Antibody changes against a Bacillota MmcQ/YjbR family protein

A loop histidine, flanked by a tyrosine and a leucine, was the most distinctive residue of the site on this target, an MmcQ/YjbR family DNA-binding protein from Bacillota. Every structure and binding outcome here was computed, not measured.

Target sequence: MNKKELAAHCLTQTGAREDYPFGPDPLVMKVASKMFALISDEGGFDNIALKCEPETAYLLRQQYAAVKPGYHLNKQHWNTVVMDGTVPDEEIRAMIDHSYALVARKLTRAEKQSLGL

Starting antibody Fv: VH: EVQLVQSGAEVKKPGSSVKVSCKASGGTLSTYTVSWVRQAPGQGLEWMGGILVIFDETNYAQKFQGRVTITADESTSTAYMELSSLRSEDTAVYYCAREDFKTRLTDSWGQGTLVTVSS VL: NFMLTQPHSVSESPGKTVTISCTRSSGSIGEGYVYWYQQRPGSAPTTVIYRYDKRPSGVPDRFSGSIDSSSNSASLTISGLKTEDEADYYCQSNAIYTNDQVFGGGTKLTVL

Numbering is sequential along each chain. Each candidate was made from and compared with the parent, the best design up to that point.

Heavy-chain T31->G + light-chain V34->L came out behind in the prediction. Neither the starting antibody nor this variant of CDR-H1 and CDR-L1 could be placed reliably on the target, so contacts offered no explanation.

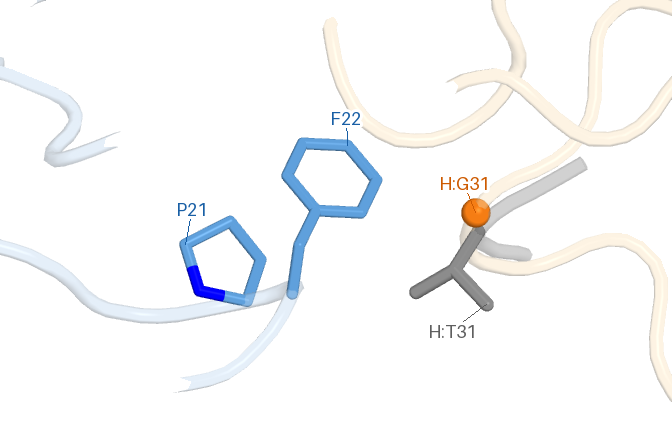
Heavy-chain T31->G, with the old side chain gray, the new one orange and target P21 and F22 blue. Dashes in these pictures mark polar contacts in a single prediction; some don't hold up in repeat predictions, and the text doesn't count them.

Heavy-chain I54->M + F101->H also fell behind. With a more flexible residue in CDR-H2 and a more polar ring in CDR-H3, the binding mode remained unresolved.

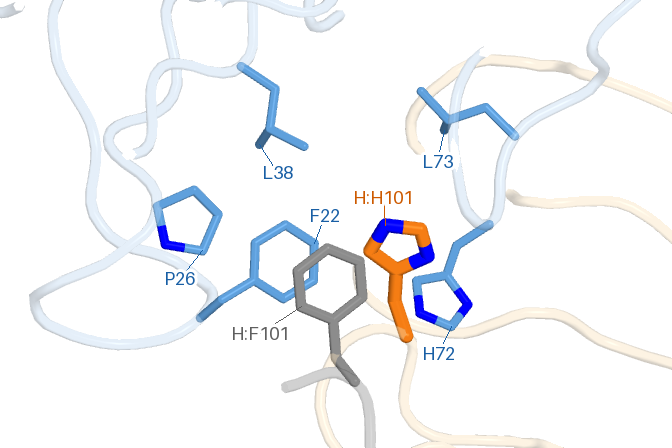
Heavy-chain F101->H with target F22, L38, H72 and L73.

Light-chain I96->Y + Q101->R came out ahead in the prediction and became the parent. A defined pose emerged, with Y96 in CDR-L3 lying against target P69 and K75, while R101 made no consistent contact. A broad ring plausibly suited the proline and the lysine's hydrocarbon stem, though either change could have helped.

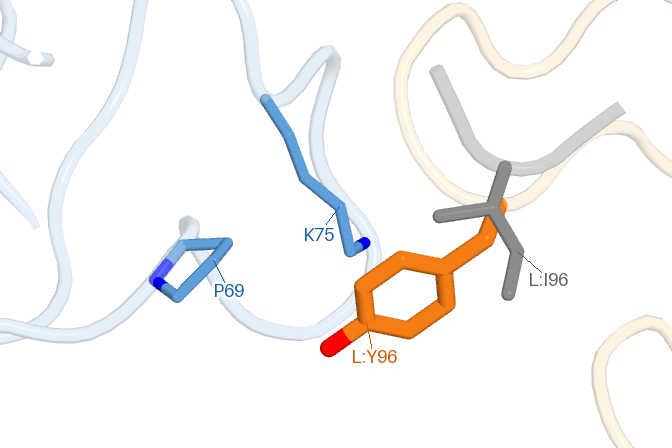
Light-chain I96->Y with target P69 and K75, the old binder overlaid on the new pose.

Heavy-chain T31->G + E57->D landed far behind. In the parent, T31 touched target P21 and F22, while E57 formed a salt bridge with target K51 and a hydrogen bond to W78. The candidate had no reliable pose, perhaps because glycine removed packing surface and aspartate shortened the acid's reach.

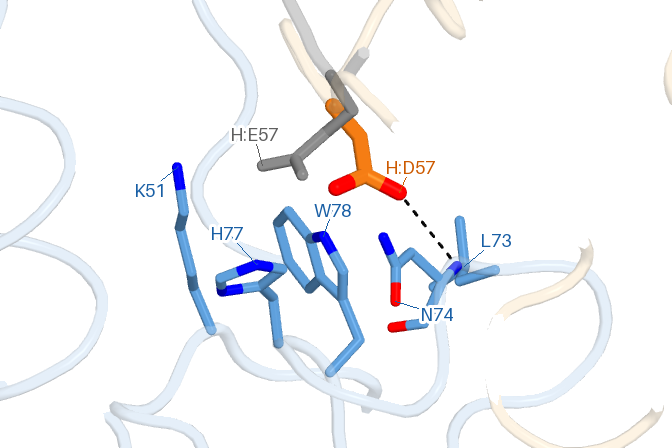
Heavy-chain E57->D with target K51, N74 and W78.

The prediction put heavy-chain T31->W + light-chain T98->D far behind. The threonines had met target P21 and F22 and grazed target N74 and Q76, respectively, and the placement now became uncertain. Tryptophan may have been too bulky, or the added charge poorly accommodated.

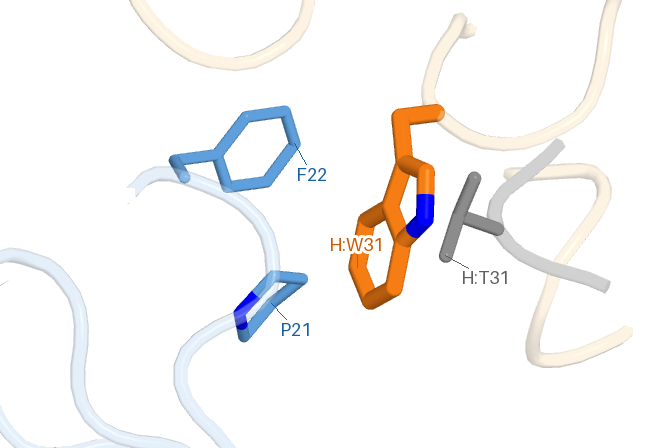
Heavy-chain T31->W with target P21 and F22.

Heavy-chain F101->L + light-chain Y96->I came out far behind. F101 had nestled among target F22, L38, H72 and L73, and Y96 against target P69 and K75. No dependable pose survived, suggesting that hydrophobicity alone could not replace a ring in at least one position.

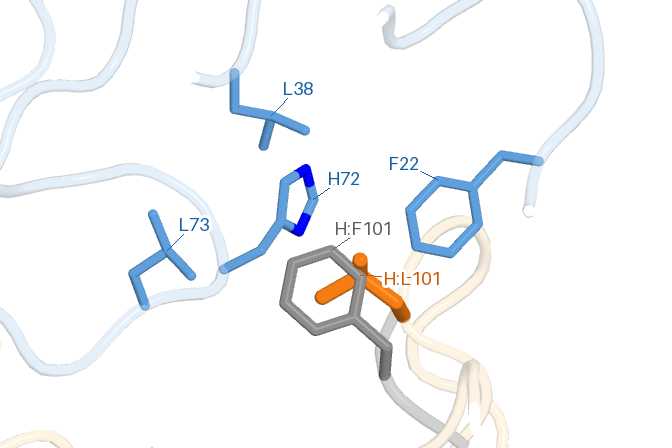
Heavy-chain F101->L with target F22, L38, H72 and L73.

Heavy-chain R104->Y + light-chain N99->Q moved ahead in the prediction, and both changes were kept. Where arginine had only brushed target H72, the CDR-H3 tyrosine hydrogen-bonded to its backbone. Light-chain Q99 rested against target N74 but lacked the asparagine's bond to the L73 backbone. Heavy-chain K102 also exchanged a bond to the target D25 backbone for contact with H72, so closer engagement of that histidine may have outweighed the losses.

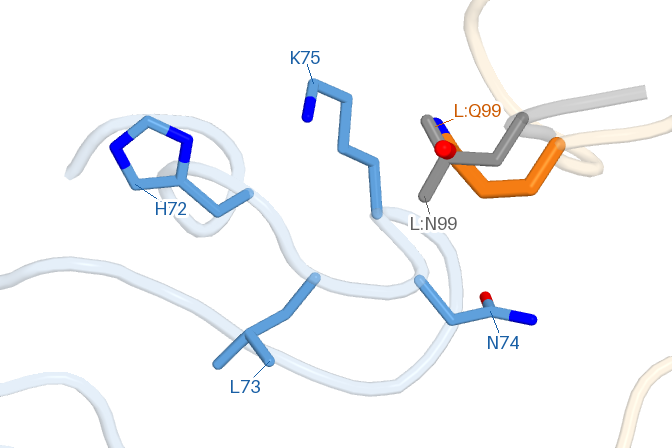
Light-chain N99->Q with target H72, L73, N74 and K75.

Light-chain V34->L + Q99->N came out ahead and supplied the next parent. The restored asparagine stayed against target N74 and added a hydrogen bond to the K75 backbone, which the shorter amide perhaps fitted better. Neither residue at light-chain 34 made steady contact. The pose shifted: heavy-chain K102 gained bonds to the target F22 and D25 backbones, while heavy-chain D56 and E57 lost salt bridges to target K34 and K51. No single contact could take the credit.

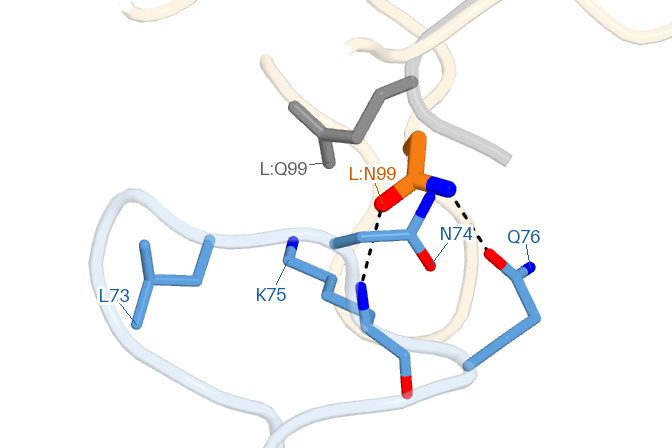
Light-chain Q99->N with target L73, N74, K75 and Q76.

With heavy-chain T31->G + light-chain N94->D, the design slipped behind in the prediction. D94 in CDR-L3 hydrogen-bonded to target Y71 and H72, where asparagine had made no lasting contact. However, glycine scarcely reached target F22, and heavy-chain Y104 lost a bond to target E42. The new bonds apparently did not cover the cost.

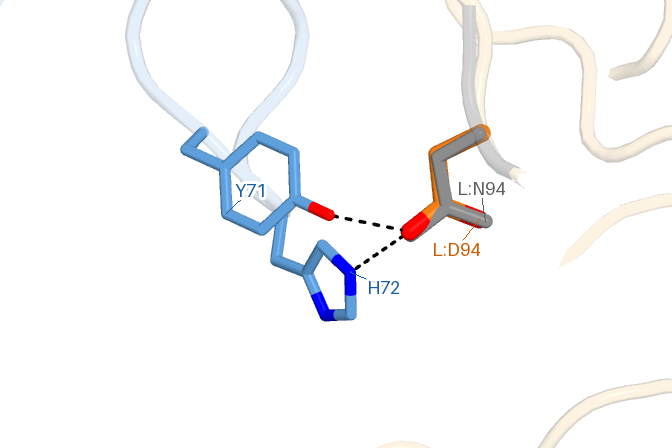
Light-chain N94->D with target Y71 and H72.

Heavy-chain Y104->D + light-chain Y97->W finished behind the parent. Tryptophan lay against target R61 and P69, more contact than its predecessor had made. Aspartate, though, only skimmed target H72, giving up the tyrosine's packing there and its bonds to target E42 and H72. An acid near E42 may also have been repelled.

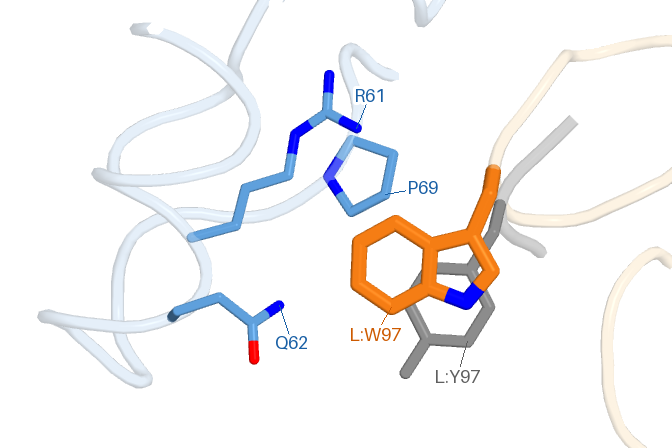
Light-chain Y97->W with target R61, Q62 and P69.

Heavy-chain I54->M + F101->Q dropped far behind in the prediction. I54 had contacted target P21, and F101 target F22, P26 and H72. The candidate could not be placed with confidence, plausibly because a polar amide was a poor substitute for a ring on this largely nonpolar surface.

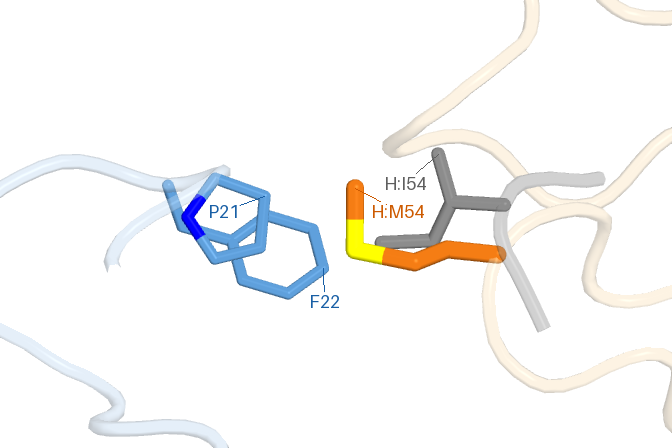
Heavy-chain I54->M with target P21 and F22, overlaid on the parent's pose.

Heavy-chain T31->G + Y104->G came out far behind. It removed side chains that had met target F22 and target E42 and H72, respectively, and left the pose unresolved. The glycines may also have loosened their loops.

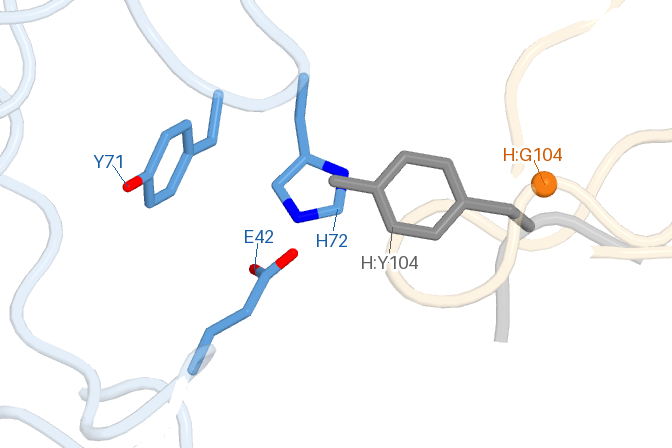
Heavy-chain Y104->G with target E42, Y71 and H72, overlaid on the parent's pose.

The prediction placed heavy-chain F101->K + light-chain N99->D far behind. Charges replaced the ring beside target F22 and the amide bonded to the target K75 backbone, and no convincing pose remained. Burying lysine is costly, and aspartate lacks the amide's hydrogen-bond donor, so either could have been responsible.

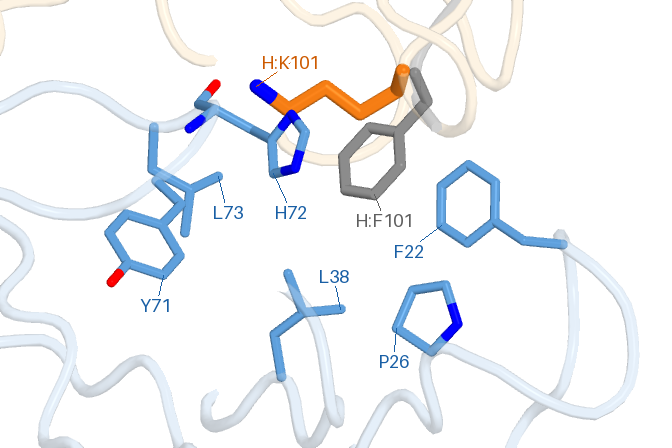
Heavy-chain F101->K with target F22, P26, L38 and H72, overlaid on the parent's pose.

Heavy-chain T31->I + light-chain N94->D came out ahead in the prediction and was carried forward. Isoleucine preserved the packing against target F22, while D94 again bonded to target Y71 and H72. Heavy-chain E57 regained its salt bridge to target K51 and heavy-chain E99 bonded to H72, although heavy-chain F101 lost its packing against target P26 and H72. The earlier D94 candidate differed only in having glycine at heavy-chain 31, so isoleucine was the better of those two, probably because it offered F22 a nonpolar surface.

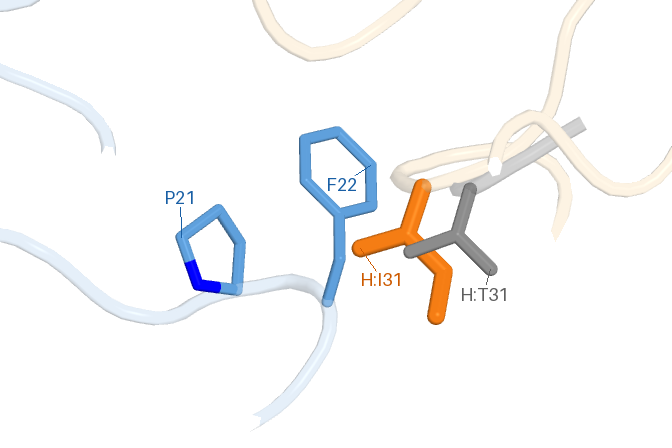
Heavy-chain T31->I with target P21 and F22.

Light-chain Y96->E + T98->I fell far behind. Glutamate still reached target P69, but I98 lacked the threonine's backbone hydrogen bond to target K75. Heavy-chain contacts with target P21, H72 and L73 were also lost, suggesting that the disturbance spread beyond CDR-L3.

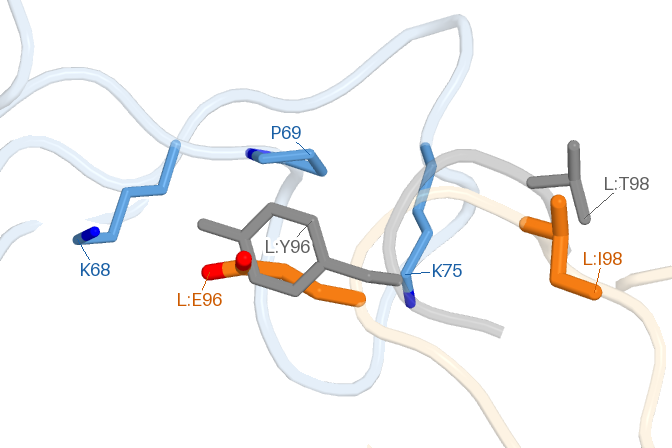
Light-chain Y96->E + T98->I with target K68, P69 and K75.

Heavy-chain I31->F + light-chain Y96->N ended far behind in the prediction. The parent's residues had rested on target F22 and P69, respectively, whereas the candidate found no settled pose. Phenylalanine may have crowded the first site, or asparagine covered too little of the second.

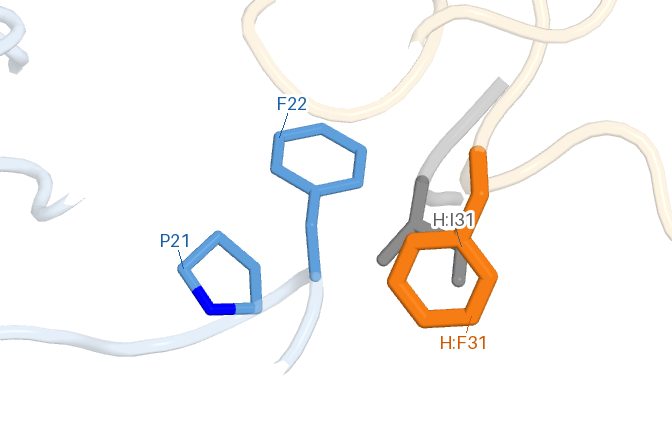
Heavy-chain I31->F with target P21 and F22.

Light-chain Y33->I + D94->I came out far behind. Both original residues had packed against and hydrogen-bonded to target Y71, Y33 through its backbone, and D94 had also bonded to target H72. Neither isoleucine held a contact, and the pose shifted, separating heavy-chain T58 and N59 from target N74. The original pair probably helped orient the antibody.

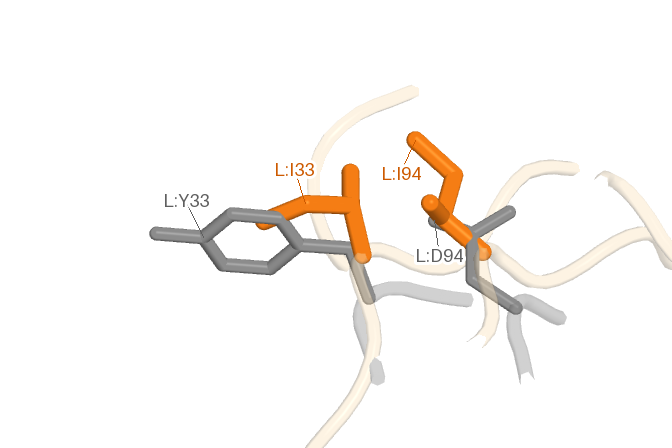
Light-chain Y33->I + D94->I, the old binder overlaid on the new pose, with no target residue drawn.

The best design overall carried heavy-chain T31->I + R104->Y and light-chain V34->L + N94->D + I96->Y + Q101->R. It came out far ahead of the start in the prediction, with a confidently modelled interface.

Final sequence: VH: EVQLVQSGAEVKKPGSSVKVSCKASGGTLSIYTVSWVRQAPGQGLEWMGGILVIFDETNYAQKFQGRVTITADESTSTAYMELSSLRSEDTAVYYCAREDFKTYLTDSWGQGTLVTVSS VL: NFMLTQPHSVSESPGKTVTISCTRSSGSIGEGYLYWYQQRPGSAPTTVIYRYDKRPSGVPDRFSGSIDSSSNSASLTISGLKTEDEADYYCQSDAYYTNDRVFGGGTKLTVL

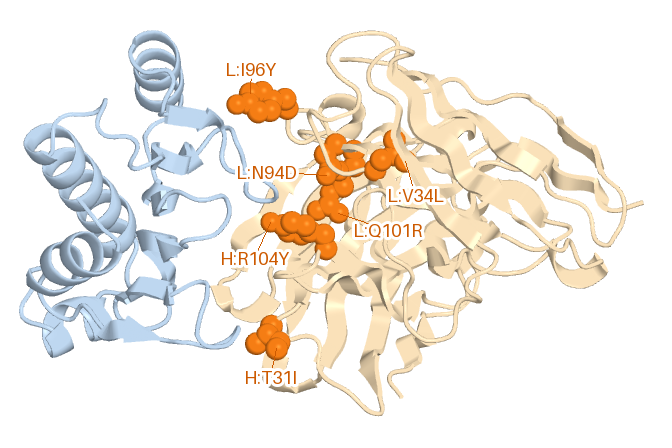
The final complex, with the target pale blue, the binder pale orange and side chains that differ from the start as orange spheres.

The predictions favored nonpolar cover for the target surface around P21 and F22: isoleucines at heavy-chain 31 and 54, heavy-chain F55 reaching target V28 and M35, and heavy-chain F101 among target F22, L38 and L73. Around target Y71 and H72 they favored rings and hydrogen-bonding acids, supplied by heavy-chain Y104 and E99 and light-chain Y33 and D94, with light-chain R101 alongside. The remaining anchors were light-chain Y96 on target P69, the short amide of light-chain N99 at target N74 and K75, and the long acid of heavy-chain E57 at target K51 and W78.

The predictions disfavored candidates with glycine or an aromatic residue at heavy-chain 31, those that gave up heavy-chain F101 or Y104 or light-chain Y96, and those with an acid at light-chain 96, 98 or 99. Because the changes came in pairs, most of these preferences remained inferences.